Engineer: This site on the UPF0102 protein GJS41_04685, from an unclassified Kangiella, mixes nonpolar side chains with charged helix residues and polar loops. How does a nanobody cover the greasy parts without stranding polar groups away from water?

The target is: MEKDSQAIGQVAEAWCKDYLCTKGLQFVEQNYHSRFGEIDLIFLDCNSDPETLVFVEVRYRANSDYGTGSETVTIYKQQKLIKTAQVFLQKERGFLNYNARFDVVSISSANDNKESFEADWQSNAFQANAW

The starting nanobody is: EVQLVESGGGLVQPGGSLRLSCAASGGTFSTDFDGWFRQAPGKEREFVAAILWNPMIRAYADSVKGRFTISADNSKNTAYLQMNSLKPEDTAVYYCAKFDKDGNGDWGQGTLVTVSS

Structure prediction before any mutation:
């Protein structure tokens, strides 16, 4: 079970990276660590004005989890993501003129006999209370 | 009781190629995706490649993109990992896994790949 969960998470992140690239985002970094936490994926949205740095949390949603509330990112996780994003921005001063946002992408198996993966991409899923 | 058996591992020189196979037997299993993972001595197991079904989508770890190709022959219940331009860093035990829609996986026993001169 623990072995399966870690493996699935890695597949979901790899899939999500390619998925977001097909949607026109430019890949910047993955698995960015700080003492506060980790950000799964970091992208640049060059089509927005001003251009926007996108911090992405990837989640895999099993069929048994559907509709339970486990689809949401907890307040504690949001705080860790925000702090980690702040560390990234302090180190990567080249992004000072960019907007920043936090997205959540939930990946699940399709349930309707089509046997494909689905992405539920929530742009701007939560906001920093204070930067 | 699905059983997965990896084969095709061995010793190869840097720049060489190997093809790993993962044969499934022991029943019918509804598979959402097939995956390859590897574990080097003293390291955590890491993702290598996956093939997701319907529609067929392939995903790869950055460290192997352009060098490794995942494929499958469903008539033989077999998944493959073609490994080209092998490097010493690719040395590891390689595991295949098959996962259903609920996230339950079956894993093979592993096959050792050693890349050394």
């Amino acid at each position: 079970m623990e072995k399966d969960s870690q493996a699935i998470g890695q597949v979901a992140e790899a899939w999500c990276k390619d998925y977001l690239c097909t949607k026109g985002l430019q890949f910047v970094e993955q698995n960015y660590h700080s003492r506060f936490g980790e950000i799964d994926l970091i992208f640049l949205d060059c089509n927005s004005d001003p251009e926007t740095l996108v911090f992405v949390e990837v989640r895999y949603r099993a069929n048994s989890d559907y509709g339970t509330g486990s689809e949401t990112v907890t307040i504690y996780k949001q705080q860790k993501l925000i702090k980690t994003a702040q560390v990234f921005l302090q180190k990567e001063r080249g992004f000072l003129n960019y907007n920043a946002r936090f997205d959540v992408v939930s990946i699940s198996s399709a349930n309707d006999n089509k046997e494909s993966f689905e992405a539920d991409w929530q742009s701007n899923a939560f906001q920093a209370n204070a930067w | 009781e699905v059983q997965l058996v990896e084969s095709g591992g061995g010793l190869v020189q840097p720049g060489g190629s190997l093809r790993l196979s993962c044969a499934a037997s022991g029943g019918t299993f509804s598979t959402d995706f097939d995956g390859w993972f590897r574990q080097a001595p003293g390291k955590e197991r890491e993702f290598v490649a996956a093939i997701l079904w319907n529609p067929m989508i392939r995903a790869y770890a950055d460290s192997v993109k352009g060098r490794f190709t995942i494929s499958a022959d469903n008539s033989k219940n077999t998944a493959y990992l073609q490994m080209n331009s092998l490097k010493p860093e690719d040395t590891a035990v390689y595991y295949c896994a098959k996962f259903d829609k609920d996230g339950n996986g079956d894993w093979g026993q592993g096959t050792l790949v050693t890349v050394s001169s």

Analyst: The structures, like the effect of each sequence change, are inferred by computation rather than measured. Numbering is sequential along each chain, not by an antibody scheme. At the start, the binder's framework lies along the target helix bearing Ala7, Val11 and Ala14, while CDR2 reaches target Trp15 and Phe117.

Engineer: What does D102E do in CDR3?

Analyst: It is predicted to be harmless but no improvement, so the starting design remains the incumbent. Asp102 only grazes target Ala62 and Asn63, and the longer glutamate cannot be placed reliably.

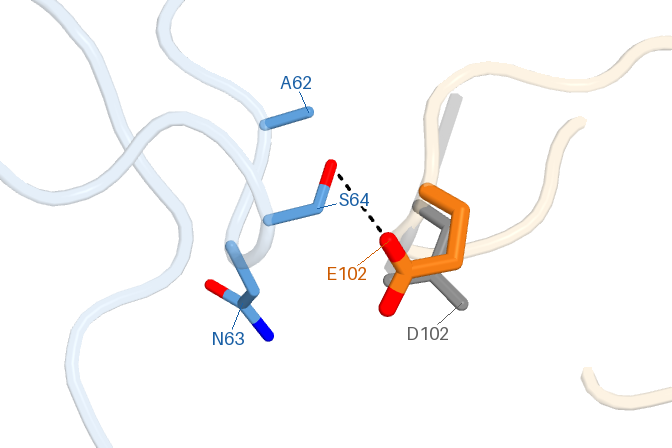
D102E is shown with the old side chain in gray, the new in orange, and target Ala62, Asn63 and Ser64 in blue. The close-ups each come from a single predicted structure, whose polar contacts are dashed; the text goes by what most predictions agree on, which may be fewer bonds.

Engineer: And A59S/G105R, in CDR2 and CDR3?

Analyst: The pair scores below the incumbent and is dropped. Ala59 lightly brushes target Ala14, and the Gly105 backbone hydrogen-bonds to target Asp4. The variant's geometry is uncertain, and neither replacement can be blamed alone.

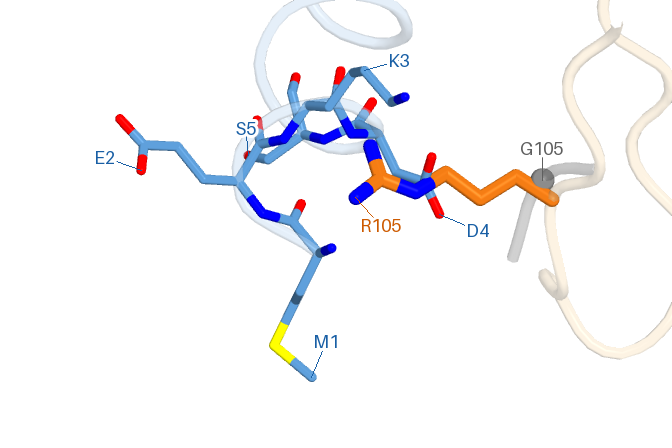
G105R is laid onto the earlier pose, beside target Met1 through Ser5.

Engineer: What about L52A in CDR2?

Analyst: It is expected to hurt, so leucine stays. Leu52 rests against target Trp15 and Phe117. There is no dependable pose for alanine, but a methyl group is probably too short to cover those rings.

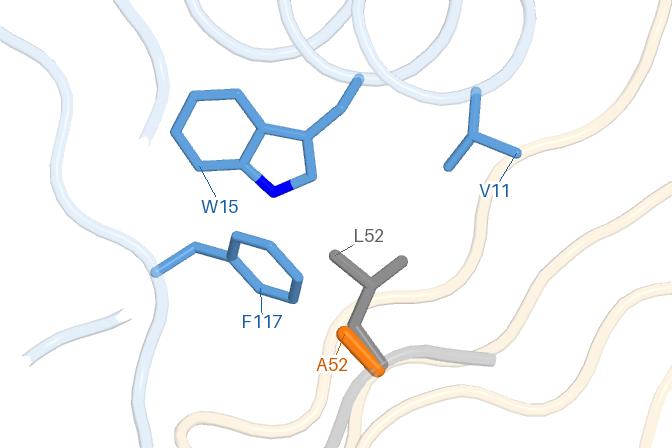
L52A is overlaid on the earlier pose, with target Val11, Trp15 and Phe117.

Engineer: How does D32Y/L52W/N54R fare, across CDR1 and CDR2?

Analyst: It scores far above the incumbent and takes its place. Asp32 offers a hydrogen bond to target Ser109, whereas Tyr32 lies against target Ser109 and Phe117 and bonds to the backbone of Ala110, Glu115 and Ser116. Trp52 keeps leucine's partners and adds target Val11 and Ser116. Arg54 gives up asparagine's contact with target Glu115 and backbone bond to Ser116, and sits near the like-charged Lys114. The aromatic rings plausibly bury enough surface to outweigh that, though this round cannot apportion credit.

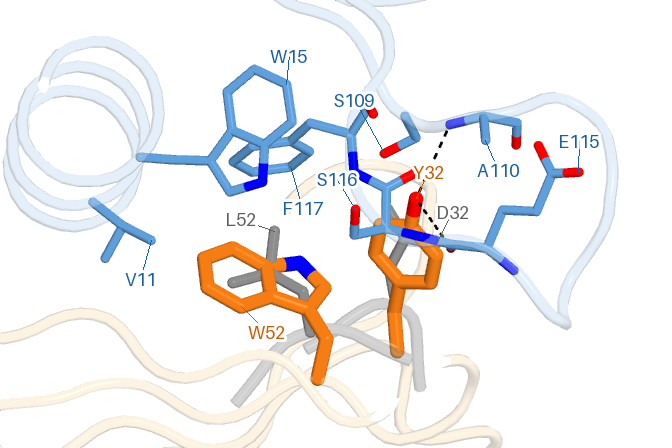
D32Y and L52W appear among target Val11, Trp15, Ser109, Ser116 and Phe117.

Engineer: What happens with W52H?

Analyst: It is predicted to be very harmful, and Trp52 is retained. Tryptophan spans target Val11, Trp15, Ser116 and Phe117. Histidine's placement is unresolved, but its smaller, more polar ring presumably covers that patch poorly.

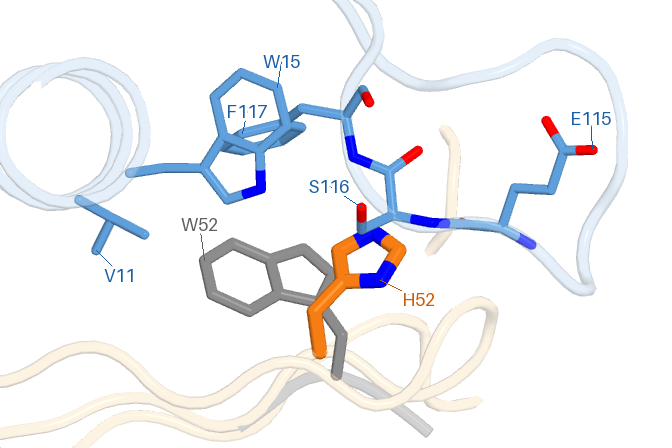
W52H is laid onto the earlier pose, near target Val11, Trp15 and Phe117.

Engineer: Back in CDR3, what does G103R do?

Analyst: It scores below the incumbent and is set aside. Gly103 skims target Asp4, Ile8 and Tyr60. Arginine leans on target Tyr60 and Ala62 and forms a salt bridge with Asp65, while binder Lys101 loses its bond to the target's Asn111 backbone. The new contacts do not explain the decline, though a salt bridge need not repay the cost of stripping water from its charges.

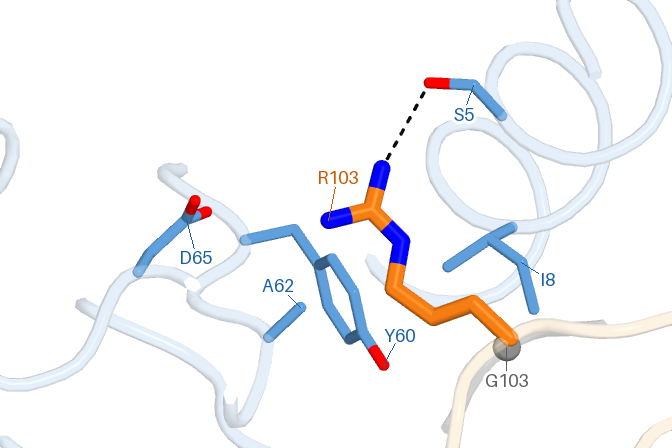
G103R is shown with target Ile8, Tyr60, Ala62 and Asp65.

Engineer: And F99W, in the same loop?

Analyst: That is expected to hurt badly, so Phe99 stays. Phenylalanine sits against target Asp4, and tryptophan yields no trustworthy pose. The larger ring may not fit the available space.

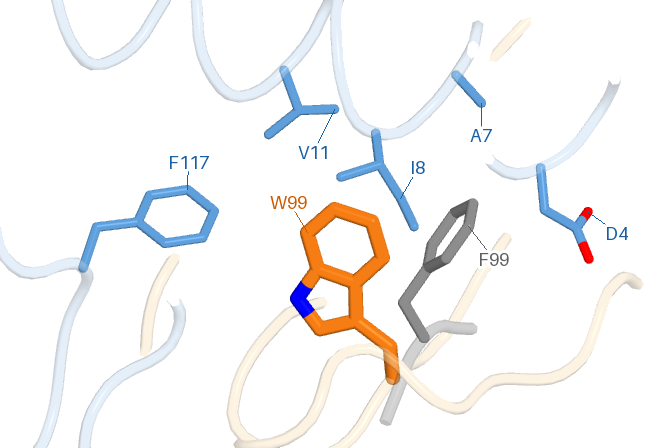
F99W appears beside target Asp4, Ala7, Ile8 and Val11.

Engineer: What about F99M/K101R?

Analyst: This round also scores far below the incumbent, and neither replacement is kept. Besides Phe99's contact with target Asp4, it puts at stake Lys101's hydrogen bonds to target Ser109, Ala110 and Asn111. With the new arrangement uncertain, the contacts cannot say which change is responsible.

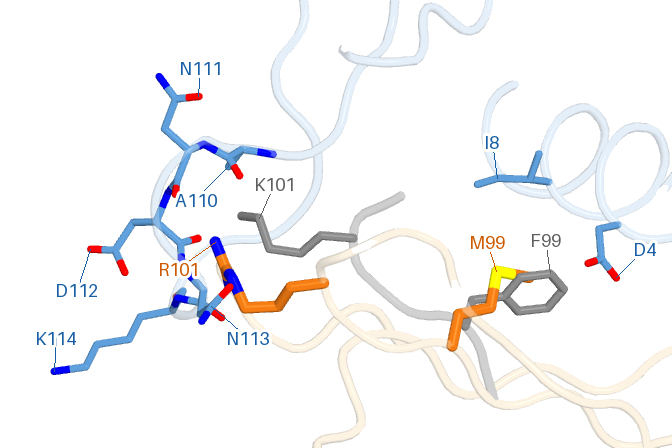
F99M/K101R is overlaid on the earlier pose, with target Asp4, Ile8 and Ala110 through Lys114.

Engineer: How does K101R/G103F compare?

Analyst: It is predicted to be helpful and becomes the incumbent. Arg101 keeps the bonds to target Ser109 and Ala110 and trades Asn111 for Asn113. Where glycine hardly reaches the target, Phe103 nestles among Ile8, Tyr60, Arg61, Ala62, Ser108, Ser109 and Phe117. Binder Arg54 also comes to rest on target Asn113. Filling that hollow is a plausible source of the gain, although it is not isolated. Since Arg101 is tolerated here, F99M looks the likelier culprit in the previous round.

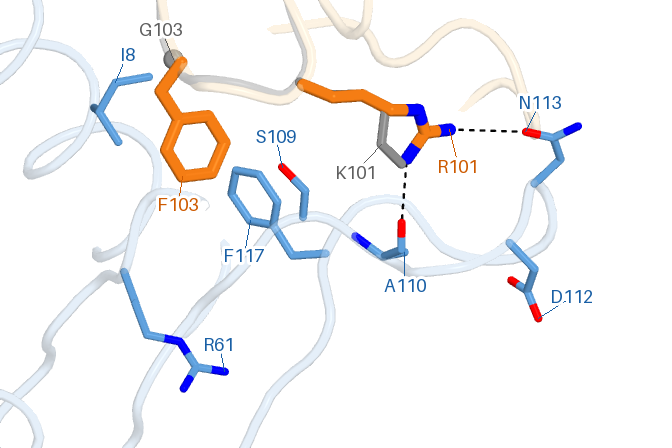
K101R/G103F is shown with target Ile8, Arg61, Ser109, Asn113 and Phe117.

Engineer: What does A50M/W52K do in CDR2?

Analyst: It is expected to hurt and is discarded. Ala50 just brushes target Val11, and Met50 reaches target Phe117. Lys52, however, touches only target Ser116, giving up tryptophan's hydrogen bond to that residue's backbone and its cover of Val11, Trp15 and Phe117. Binder Arg54 also leaves target Asn113. Methionine probably cannot make up for the missing ring.

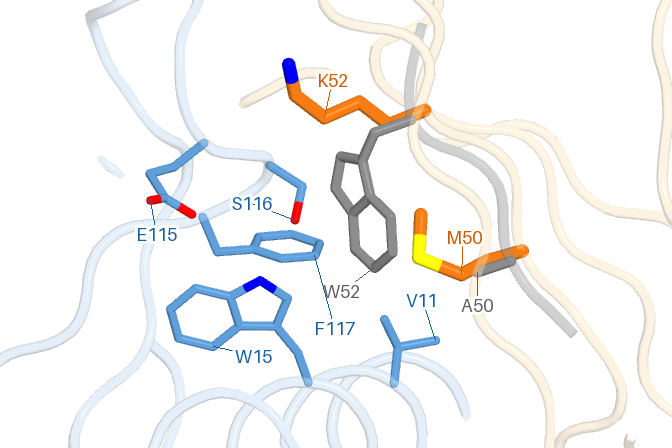
A50M/W52K appears with target Val11, Trp15, Ser116 and Phe117.

Engineer: How does R54Q/F99H fare, in CDR2 and CDR3?

Analyst: It scores far below the incumbent, and both replacements are dropped. Arg54 rests on target Asn113, and Phe99 lies against target Asp4 and Ile8, but the variant cannot be positioned with any certainty. Histidine may be too polar a neighbor for Ile8. Every variant that replaces Phe99 has fared badly, which suggests that both its shape and its nonpolar character matter, though R54Q could contribute here.

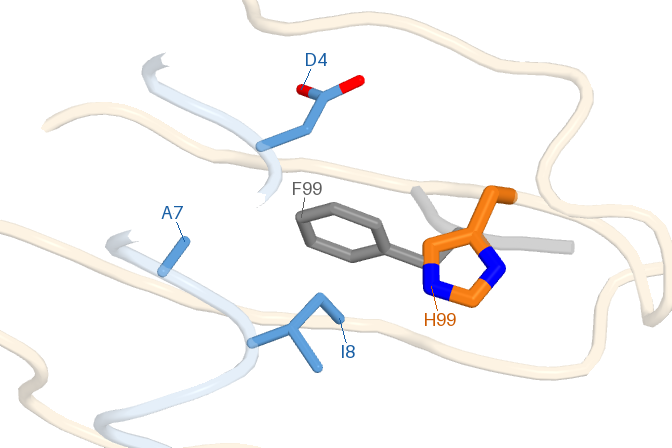
F99H is laid onto the earlier pose, beside target Asp4, Ala7 and Ile8.

Engineer: And I57S, further along CDR2?

Analyst: It scores above the incumbent and is carried forward. Ile57 presses on target Ser116, while serine scarcely meets it. Contacts alone do not explain the gain, but a small polar group may suit this polar edge better.

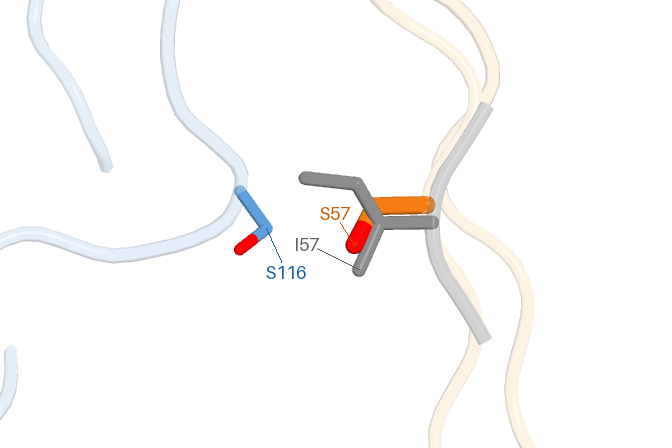
I57S is shown beside target Ser116.

Engineer: What comes of P55S/G105L, in CDR2 and CDR3?

Analyst: The pair is expected to help and becomes the incumbent. Ser55 keeps proline's contact with target Lys114 and adds Glu115. In place of glycine's backbone bond to target Asp4, Leu105 lies against that residue and bonds backbone to backbone with target Glu2. Binder Phe29 and Asp100 now meet target Met1, and binder Arg45 forms a salt bridge with target Asp4. Some contacts lapse, including binder Arg101's bond to target Asn113. A closer fit to the target's N-terminus may be the benefit, but neither replacement is tested alone.

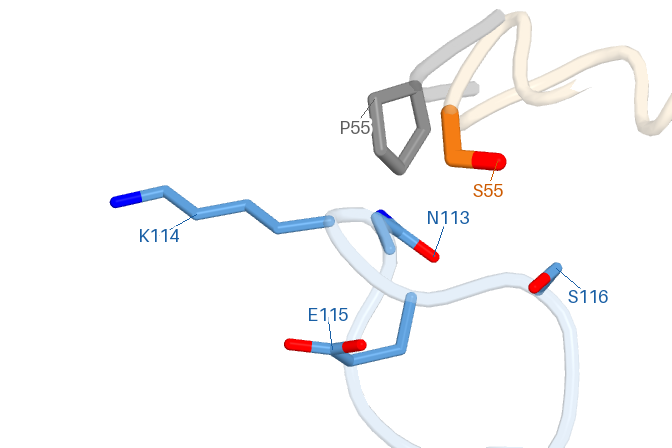
P55S appears alongside target Asn113 through Ser116.

Engineer: How about Y32R/S55T, in CDR1 and CDR2?

Analyst: It is predicted to be very harmful, so the incumbent stands. The pose shifts, and Arg32 abandons tyrosine's seat on target Ser109 and Phe117 for Asn113, Lys114 and Glu115. Thr55 makes no lasting contact. Binder Phe33 also loses target Phe117, and the salt bridge to target Asp4 breaks. Losing the ring may unseat the binder, though threonine could contribute.

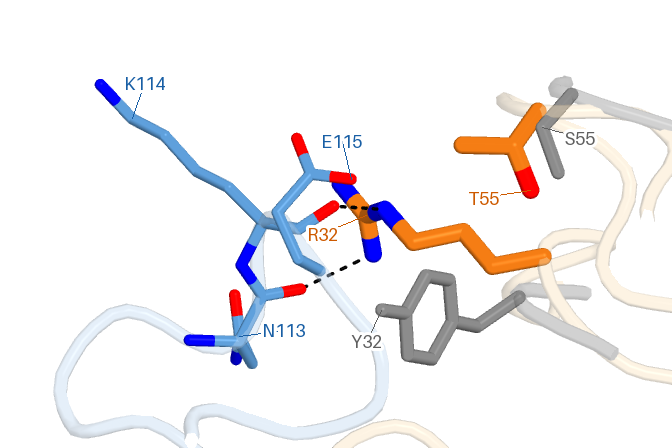
Y32R/S55T is shown with the old binder laid onto the new pose, near target Asn113, Lys114 and Glu115.

Engineer: And F103Y in CDR3?

Analyst: It scores far below the incumbent, and phenylalanine is kept. Phe103 occupies the hollow lined by target Ile8, Tyr60, Arg61, Ala62, Ser108 and Phe117. In a shifted pose, Tyr103 retains only Phe117 of these and hydrogen-bonds to the target backbone at Lys114, Glu115 and Ser116. Binder Tyr32 loses target Ser109 and Ala110. The hollow probably has no room or no partner for the added hydroxyl.

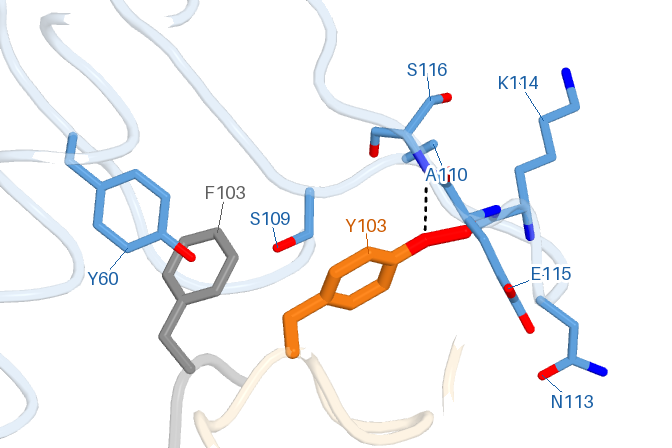
F103Y appears with target Tyr60, Ser109 and Lys114 through Ser116.

Engineer: Which design comes out best overall?

Analyst: The one carrying D32Y/L52W/N54R/P55S/I57S/K101R/G103F/G105L. It scores far above the start, and its interface is predicted with confidence.

Its sequence is: EVQLVESGGGLVQPGGSLRLSCAASGGTFSTYFDGWFRQAPGKEREFVAAIWWRSMSRAYADSVKGRFTISADNSKNTAYLQMNSLKPEDTAVYYCAKFDRDFNLDWGQGTLVTVSS

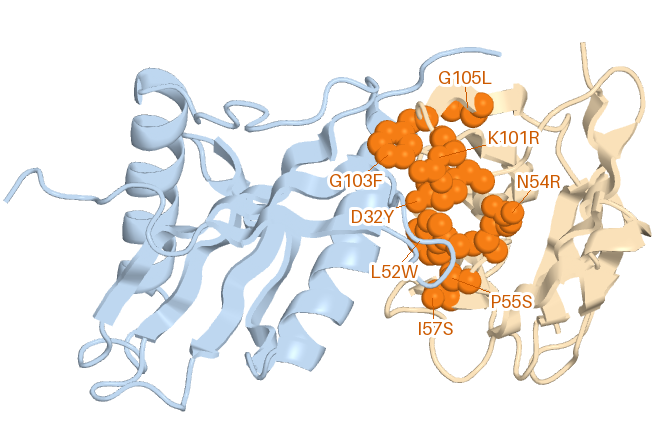
The whole final complex has the target in pale blue and the binder in pale orange, with side chains that differ from the start as orange spheres.

Engineer: So what does this target want from a binder?

Analyst: The predictions favor aromatic side chains gathered around target Phe117. Binder Trp52 supplies a broad face for target Val11 and Trp15, binder Tyr32 combines a ring with hydrogen bonds to the target's loop backbone, and binder Phe103 fills the hollow by target Tyr60. Binder Phe99, against target Ile8, is best left alone. Framework Phe37 and Phe47 cover the target helix, while binder Arg45, Asp62 and Lys65 pair with target Asp4, Lys17 and Asp18, respectively. At the edges, the favored binder has serines at 55 and 57 and leucine at 105.

The predictions disfavor small or polar residues at binder position 52 and arginine or tyrosine at 103. Variants with arginine at 32 or 105 also fare worse, though each carries a second change. New polar contacts seem a poor trade for a well-seated ring.